# Reading the interface of a dehydratase minibinder

The target is a dehydratase from Metallibacterium, and the sequence shown may be one domain of the protein.

Target sequence: MSAQVLRSTLCVAPTHACLAGHFPGRPLVPAVLLLDALAGLLETRGQRMLGLSEAKFLAPLLPGEHAALEIVAIDAAQWRFHIIRADTLIACGRVRVAPA

Starting minibinder, 93 residues: ENVVVYRMSAGLVELEKGKTYTFKARIDVNSDEPVVADLVALNKKTNRFTKLGSKTLDPGKNKVTIKATAEESGDFTVGFDFDKEKDVDLEKN

Computed backbone of the complex, before any changes:
Amino acid sequence: MSAQVLRSTLCVAPTHACLAGHFPGRPLVPAVLLLDALAGLLETRGQRMLGLSEAKFLAPLLPGEHAALEIVAIDAAQWRFHIIRADTLIACGRVRVAPA
Amino acid sequence: ENVVVYRMSAGLVELEKGKTYTFKARIDVNSDEPVVADLVALNKKTNRFTKLGSKTLDPGKNKVTIKATAEESGDFTVGFDFDKEKDVDLEKN
Repeated sequence: MSAQVLRSTLCVAPTHACLAGHFPGRPLVPAVLLLDALAGLLETRGQRMLGLSEAKFLAPLLPGEHAALEIVAIDAAQWRFHIIRADTLIACGRVRVAPA
Repeated sequence: ENVVVYRMSAGLVELEKGKTYTFKARIDVNSDEPVVADLVALNKKTNRFTKLGSKTLDPGKNKVTIKATAEESGDFTVGFDFDKEKDVDLEKN
């Protein structure tokens, strides 16, 4: 089966519970929530995220902004991901996976 | 732009209330200034966000170990948050 790029979107409402205390006066989407969304997308392909081989966090994501999550299988054990807001790369890297 | 690159052996974990866990990661700080790395756990059922620990990391390669006792049982996404003040300052317009 040929490799396929999977895409999903993420938009965190300003009222999301994850924003409490992160940070007062400057609500920012925590990186862990980006990872959780990534894990959810991998699950739609029958994959459980075991950990990160590499992750780069390049720019913040604000509540209300839409980010695209993209994943592509490298092989049976790893997937590459990109998280992009319009023209801006928010995060990218590789994740280790196993069948869910 | 400041870039933080890290590797971690665990992303999705099942935690048991009262049990102590050791979290290890290798984090490469590609900036000229230290960054604060928070180890955070997101409860997959409740979306509740808790901080398990924090370390200030110098530029370069770091091995990070954090021990934390789970406050609740369940499935969590665990990872580091690097919302450095420097990155936020670069967005001050």

The site on the target includes a helix bearing nonpolar V32, L33 and L35 and acidic D36 and E43. Nearby lie target H16, C18, H22 and P30, and a strand running from R48 to F57.

All structures and binding effects described here are computed, and none is measured. Each mutant is made from the current lead, the best design so far, and compared with it. Substitutions are always in the binder, and target residues are marked as such.

## 1. F49K/K84W

Binder F49, on strand 5, rests against target C18, H22, P30 and V32, while loop residue K84 has no stable partner. What happens when one position gives up an aromatic ring and the other gains one?

Prediction: The mutant is predicted to bind better and becomes the current lead. K49 retains contact with target C18 and P30, and W84 reaches target F57 and L58. The new nonpolar contact is a plausible cause, though this pair alone cannot separate the two effects.

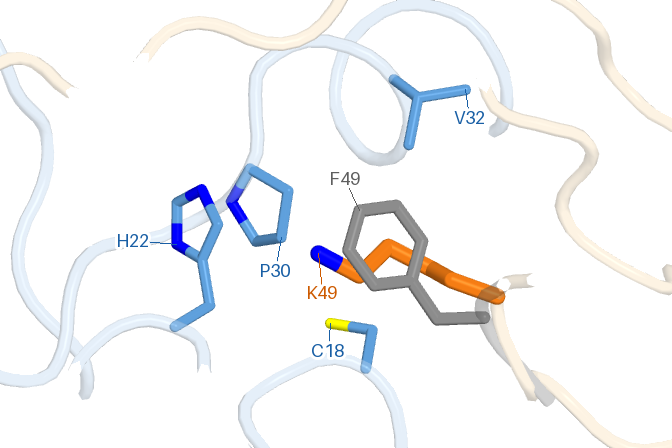
F49K beside target C18, H22, P30 and V32, with the old side chain gray, the new one orange and target residues blue. In every panel, a dashed line is a polar contact in that particular model; the text follows the consensus of the predictions, so the two can differ.

## 2. V4Y/D81W

The backbone of V4 hydrogen-bonds to that of target F57. D81, on strand 7, lies against target H22 and P30 and hydrogen-bonds to target H22 and the A31 backbone. How do large aromatics fare here?

Prediction: The pair is computed to be strongly unfavorable, and the lead stands. No reliable binding arrangement emerges, so there are no new contacts to interpret. Tryptophan may be too bulky for the aspartate's polar niche, but V4Y could also contribute.

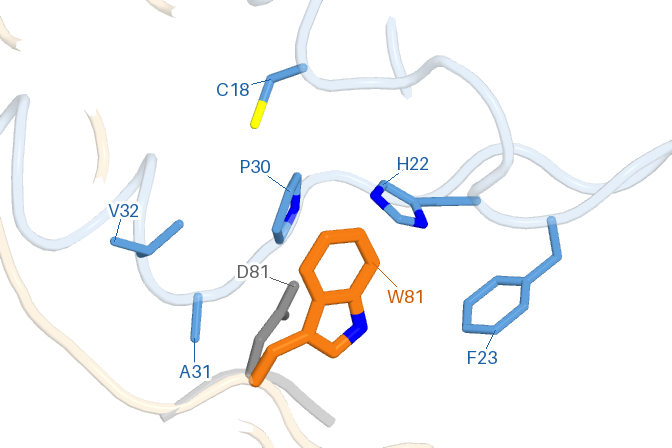
D81W among target C18, H22, F23, P30, A31 and V32.

## 3. D81Y/D83V

D81 hydrogen-bonds to target H22 and A31, while loop residue D83 touches target F23 and forms a salt bridge with target R26. What follows from replacing both acids with neutral residues?

Prediction: This mutant is predicted to bind worse and is set aside. Y81 contacts target H22, F23, L28 and P30 and hydrogen-bonds to the L28 backbone, and V83 still touches target F23. The added packing probably fails to repay the loss of the original hydrogen bonds and salt bridge.

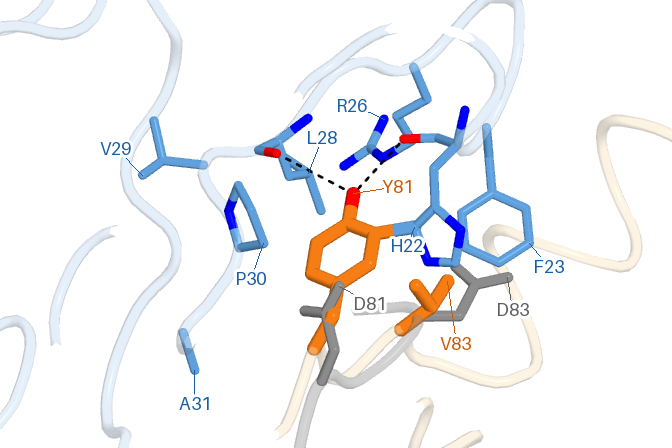
D81Y/D83V with target residues including H22, F23, R26, L28 and P30.

## 4. G11V/K86V

G11, on strand 2, shares a backbone hydrogen bond with target L50, and K86, on strand 8, only grazes target R26. What does valine do at these positions?

Prediction: The change is computed to be favorable, and both valines enter the lead. V11 keeps the backbone bond and meets target M49 and G51, V86 meets target P60, and binder L12 settles against target A39. Valine suits strands and adds nonpolar surface, either of which may help.

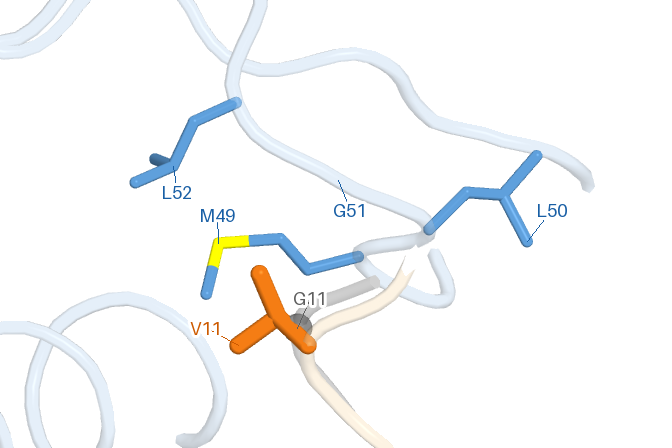
G11V alongside target M49, L50, G51 and L52.

## 5. D81E

In the current lead, D81 fits against target H22, P30 and V32 and hydrogen-bonds to the backbone of target A31 and V32. Does an extra methylene matter when the charge stays the same?

Prediction: The glutamate mutant is predicted to bind worse, so aspartate stays. E81 loses the backbone bonds and only brushes target H22, P30 and V32, although some packing appears elsewhere. The shorter side chain seems to place its carboxylate at a suitable distance from the start of the target helix.

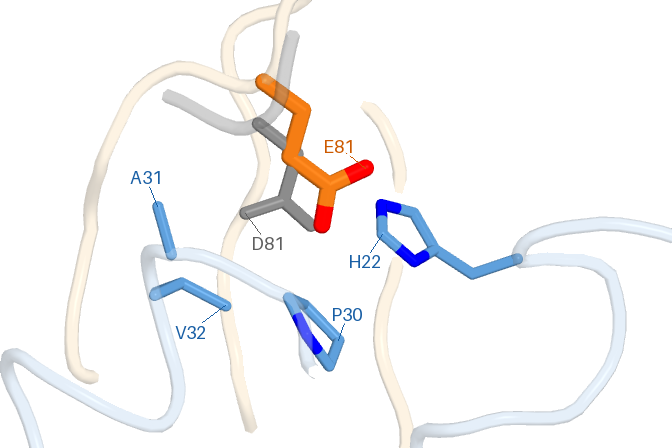
D81E near target H22, P30, A31 and V32.

## 6. K49F

K49 now lies against target P30. What comes of restoring the original phenylalanine?

Prediction: Binding is predicted to be about the same, and the lead keeps lysine. F49 contacts target C18, P30 and V32, while binder D81 trades its hydrogen bond to target V32 for one to target H22. The position appears to tolerate either residue, hinting that K84W supplied the gain in mutant 1.

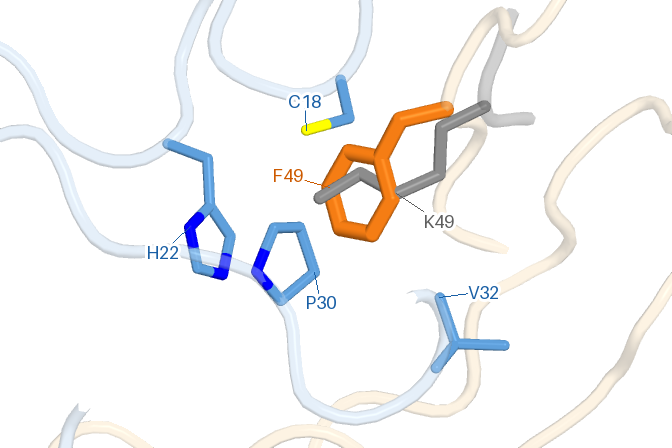
K49F facing target C18, H22, P30 and V32.

## 7. S9D

Loop residue S9 hydrogen-bonds through its backbone to target R96. What is a negative charge worth beside this arginine?

Prediction: The substitution is computed to be roughly neutral and is not kept. D9 preserves the backbone bond and adds a salt bridge with target R96. The attraction may only just offset the cost of pulling water away from the charges.

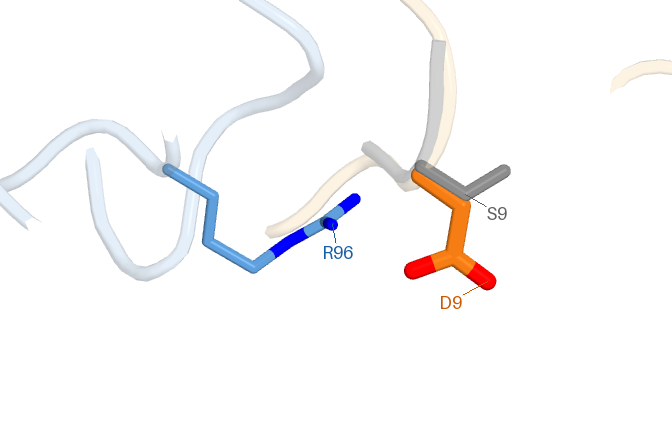
S9D next to target R96.

## 8. L42V

L42, on strand 4, sits against V32, L33 and D36 of the target helix. How does a shorter nonpolar side chain compare?

Prediction: Valine is computed to be unfavorable, and leucine remains. V42 touches target C18 and V32 but no longer L33 or D36. Leucine's extra reach probably lets it cover this face of the helix.

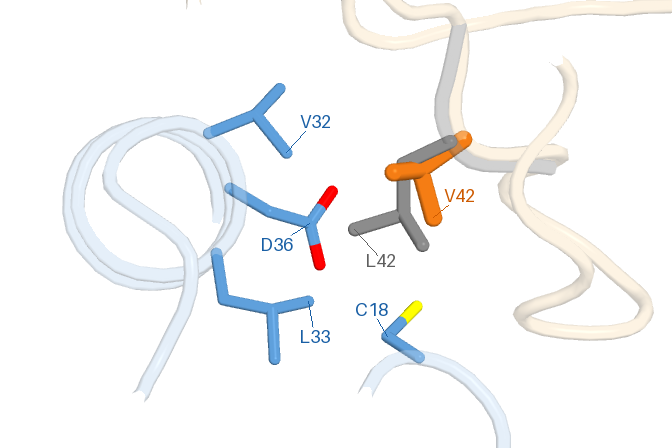
L42V with target C18, V32, L33 and D36.

## 9. V4G/R7K/D81Y

On strand 1, V4 pairs its backbone with target F57, and R7 touches target S53. D81 hydrogen-bonds to the backbone of target A31 and V32. What happens when all three change?

Prediction: The mutant is predicted to bind far worse, leaving the lead unchanged. It cannot be placed on the target with any certainty. Glycine may loosen the strand, and tyrosine lacks the aspartate's compact carboxylate, but their shares and that of R7K are unknown.

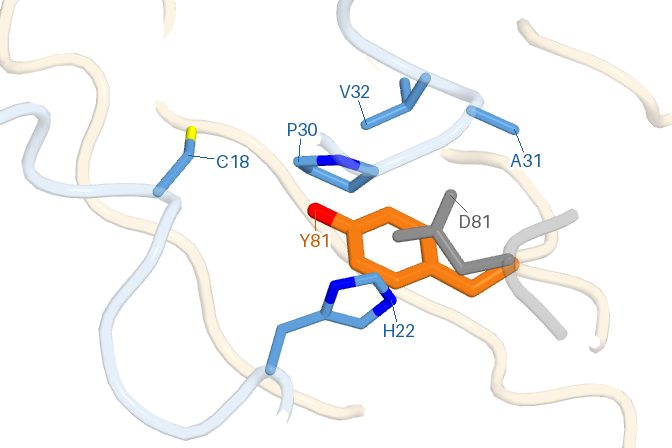
D81Y amid target C18, H22, P30, A31 and V32.

## 10. N47Y

N47, on strand 5, touches target H16 and shares a backbone hydrogen bond with target C18. What effect does an aromatic ring have here?

Prediction: The mutant is predicted to bind better and takes over as lead. Y47 keeps both interactions and also reaches target L33. Elsewhere, binder K49 gains a hydrogen bond to the target C18 backbone, and binder W84 gains contacts with target R26 and L58. The ring likely helps by covering nonpolar surface beyond asparagine's reach.

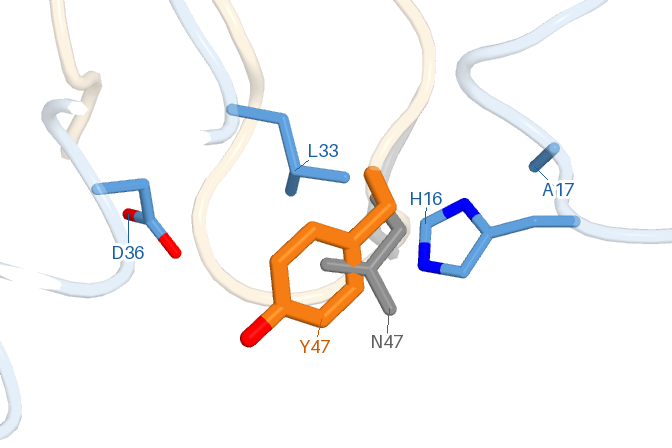
N47Y beside target H16, A17, L33 and D36.

## 11. T46L

Loop residue T46 makes only glancing contact with target A17. How does a larger, nonpolar leucine fare?

Prediction: The substitution is computed to be unfavorable and is dropped. L46 finds no lasting partner, and binder Y47 and K49 lose their hydrogen bonds to the target C18 backbone, though Y47 gains one to target D36. Threonine may support a loop shape that positions its neighbors.

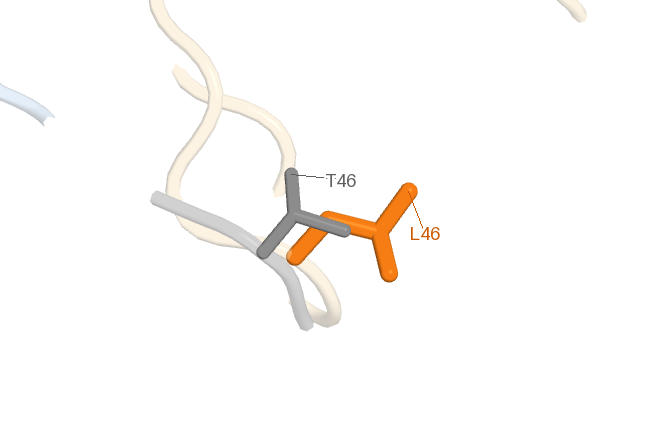
T46L, with no target residue near enough to be drawn.

## 12. K44R

K44, in the same loop, forms a salt bridge with target D36. Does it matter which basic residue carries the charge?

Prediction: Arginine is computed to be favorable and joins the lead. R44 pairs with target E43 as well as D36, while binder W84 loses its backbone bond to target R26. The longer side chain and broad guanidinium group probably span these acids more easily than lysine can.

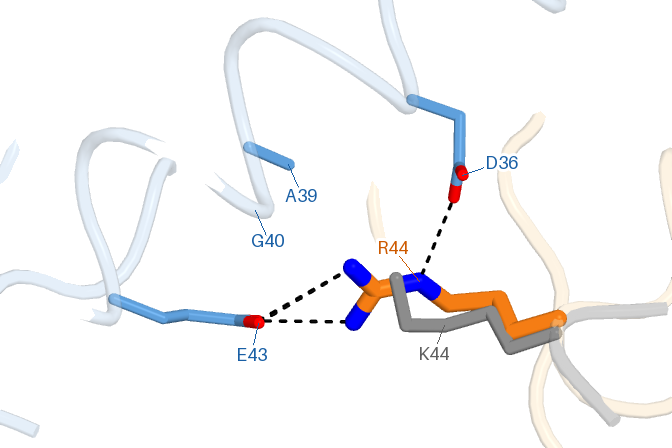
K44R by target D36, A39, G40 and E43.

## 13. V11G/W84K/L90F

V11 contacts target M49, G51 and L52 and pairs with the target L50 backbone. W84 leans on target F57, and L90, on strand 8, has no consistent contact. What results from undoing two earlier substitutions while adding phenylalanine?

Prediction: The combination is predicted to bind better and becomes the current lead. The binder shifts, with F90 lying along target L52, S53 and E54 and pairing its backbone with S53. Binder S9 and A10 now meet target L52. Meanwhile G11 keeps only faint contact, K84 has no stable partner, and binder V4 loses its bond to target F57. Phenylalanine may favor an arrangement in which strand 8 replaces strand 1 along the target strand, but L90F is not tested alone.

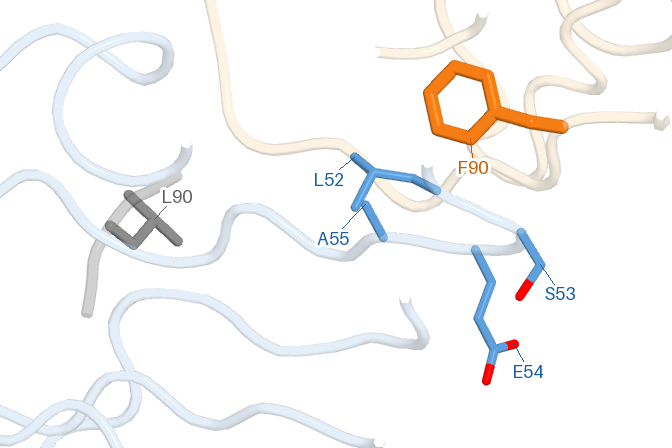
L90F with target L52, S53, E54 and A55, the old binder superimposed on the new pose.

## 14. A10S/D81F/D87F

A10 touches target L52, D81 hydrogen-bonds to target H22 and the A31 backbone, and D87, on strand 8, forms a salt bridge with target K56. How does the interface respond to a serine and two phenylalanines?

Prediction: The set is computed to be strongly unfavorable and is not adopted. The binder moves, S10 pairs with the target L52 backbone, F81 contacts target H22, P30 and V32, and F87 contacts target L58, A59 and P60. The aspartates' polar bonds vanish, as does binder Y47's bond to target C18. The new packing apparently cannot replace these directional interactions.

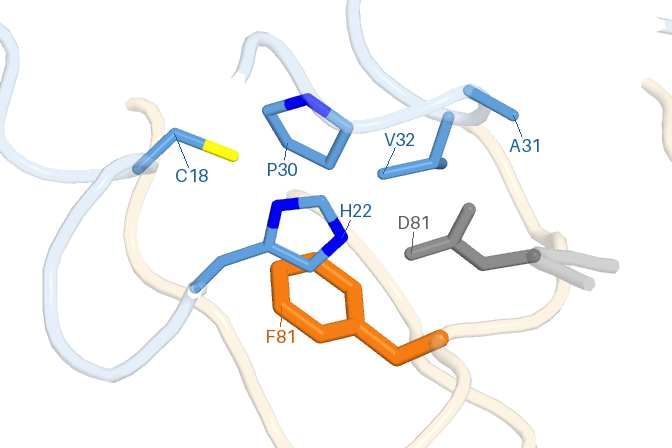
D81F surrounded by target C18, H22, P30, A31 and V32.

## 15. R44N/T77Y

R44 bridges target D36 and E43. T77, on strand 7, nestles against target L35 and D36 and hydrogen-bonds to the latter. What if the first shrinks and the second grows?

Prediction: This mutant is predicted to bind far worse, and the lead holds. No dependable model of the complex results. Asparagine cannot form salt bridges, and tyrosine may crowd the helix, so either or both could be responsible.

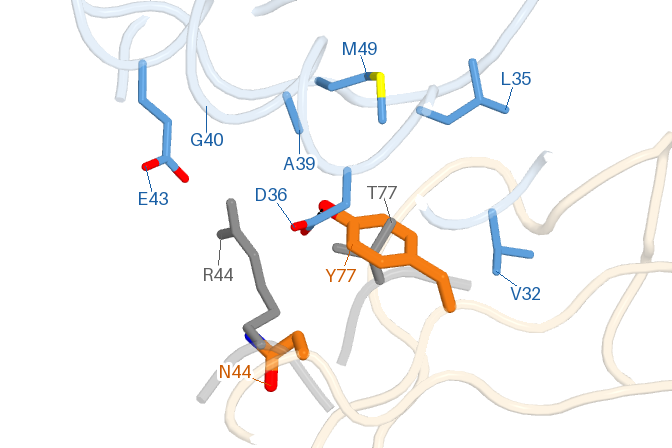
R44N/T77Y with target residues including V32, L35, D36 and E43.

## 16. Y47N/V86S

Y47 covers target H16 and L33 and pairs with the target C18 backbone. V86 both rests on target F57 and pairs with its backbone. What do smaller polar residues do here?

Prediction: The pair is computed to be strongly unfavorable and is discarded. The binder repositions, and neither N47 nor S86 holds a persistent contact. The backbone bonds disappear although only side chains change, suggesting that side-chain packing helps keep these segments aligned.

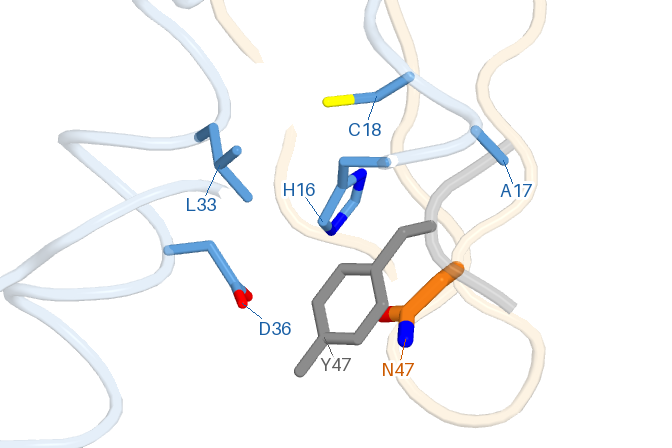
Y47N near target H16, A17, C18, L33 and D36.

## What this target wants from a binder

The best design overall is mutant 13, which differs from the start by K44R/N47Y/F49K/K86V/L90F. It is predicted to bind far better than the starting design, and its interface is modelled with confidence.

Its sequence: ENVVVYRMSAGLVELEKGKTYTFKARIDVNSDEPVVADLVALNRKTYRKTKLGSKTLDPGKNKVTIKATAEESGDFTVGFDFDKEVDVDFEKN

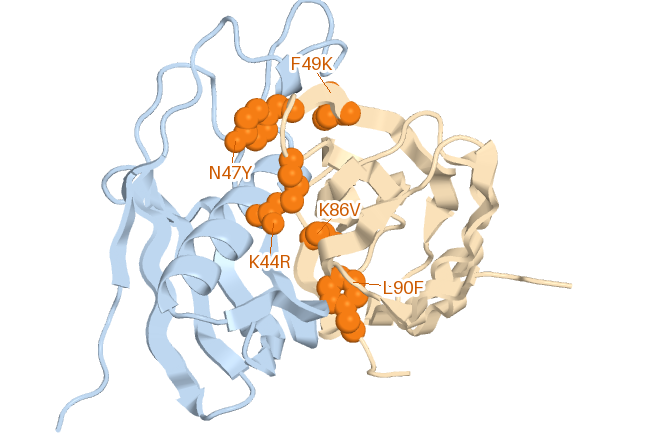
The whole final complex, with the target pale blue, the binder pale orange and side chains that differ from the start as orange spheres.

Against the target helix, the predictions favor arginine at binder position 44 for target D36 and E43, leucine at 42 for target V32 and L33, and tyrosine at 47 for target H16 and L33. They also favor aspartate at 81, bonding to target H22 and the A31 backbone. Each preference is supported by a single substitution. Small, polar T77 fits beside target D36, while position 49 accepts lysine or phenylalanine where tested.

Along the target strand, the predictions favor backbone pairing backed by nonpolar side chains: binder V86, V88 and F90 pair with target F57, A55 and S53, and binder D87 complements target K56. This evidence comes from modelled contacts and combined substitutions, so individual contributions are less certain.

The predictions argue against enlarging D81, shortening L42 or placing leucine at 46, and against combinations that strip away R44's charge or the packing of Y47 and V86. Extra contacts alone do not ensure better predicted binding, so a new side chain is best judged by what it preserves around it as well as by what it adds.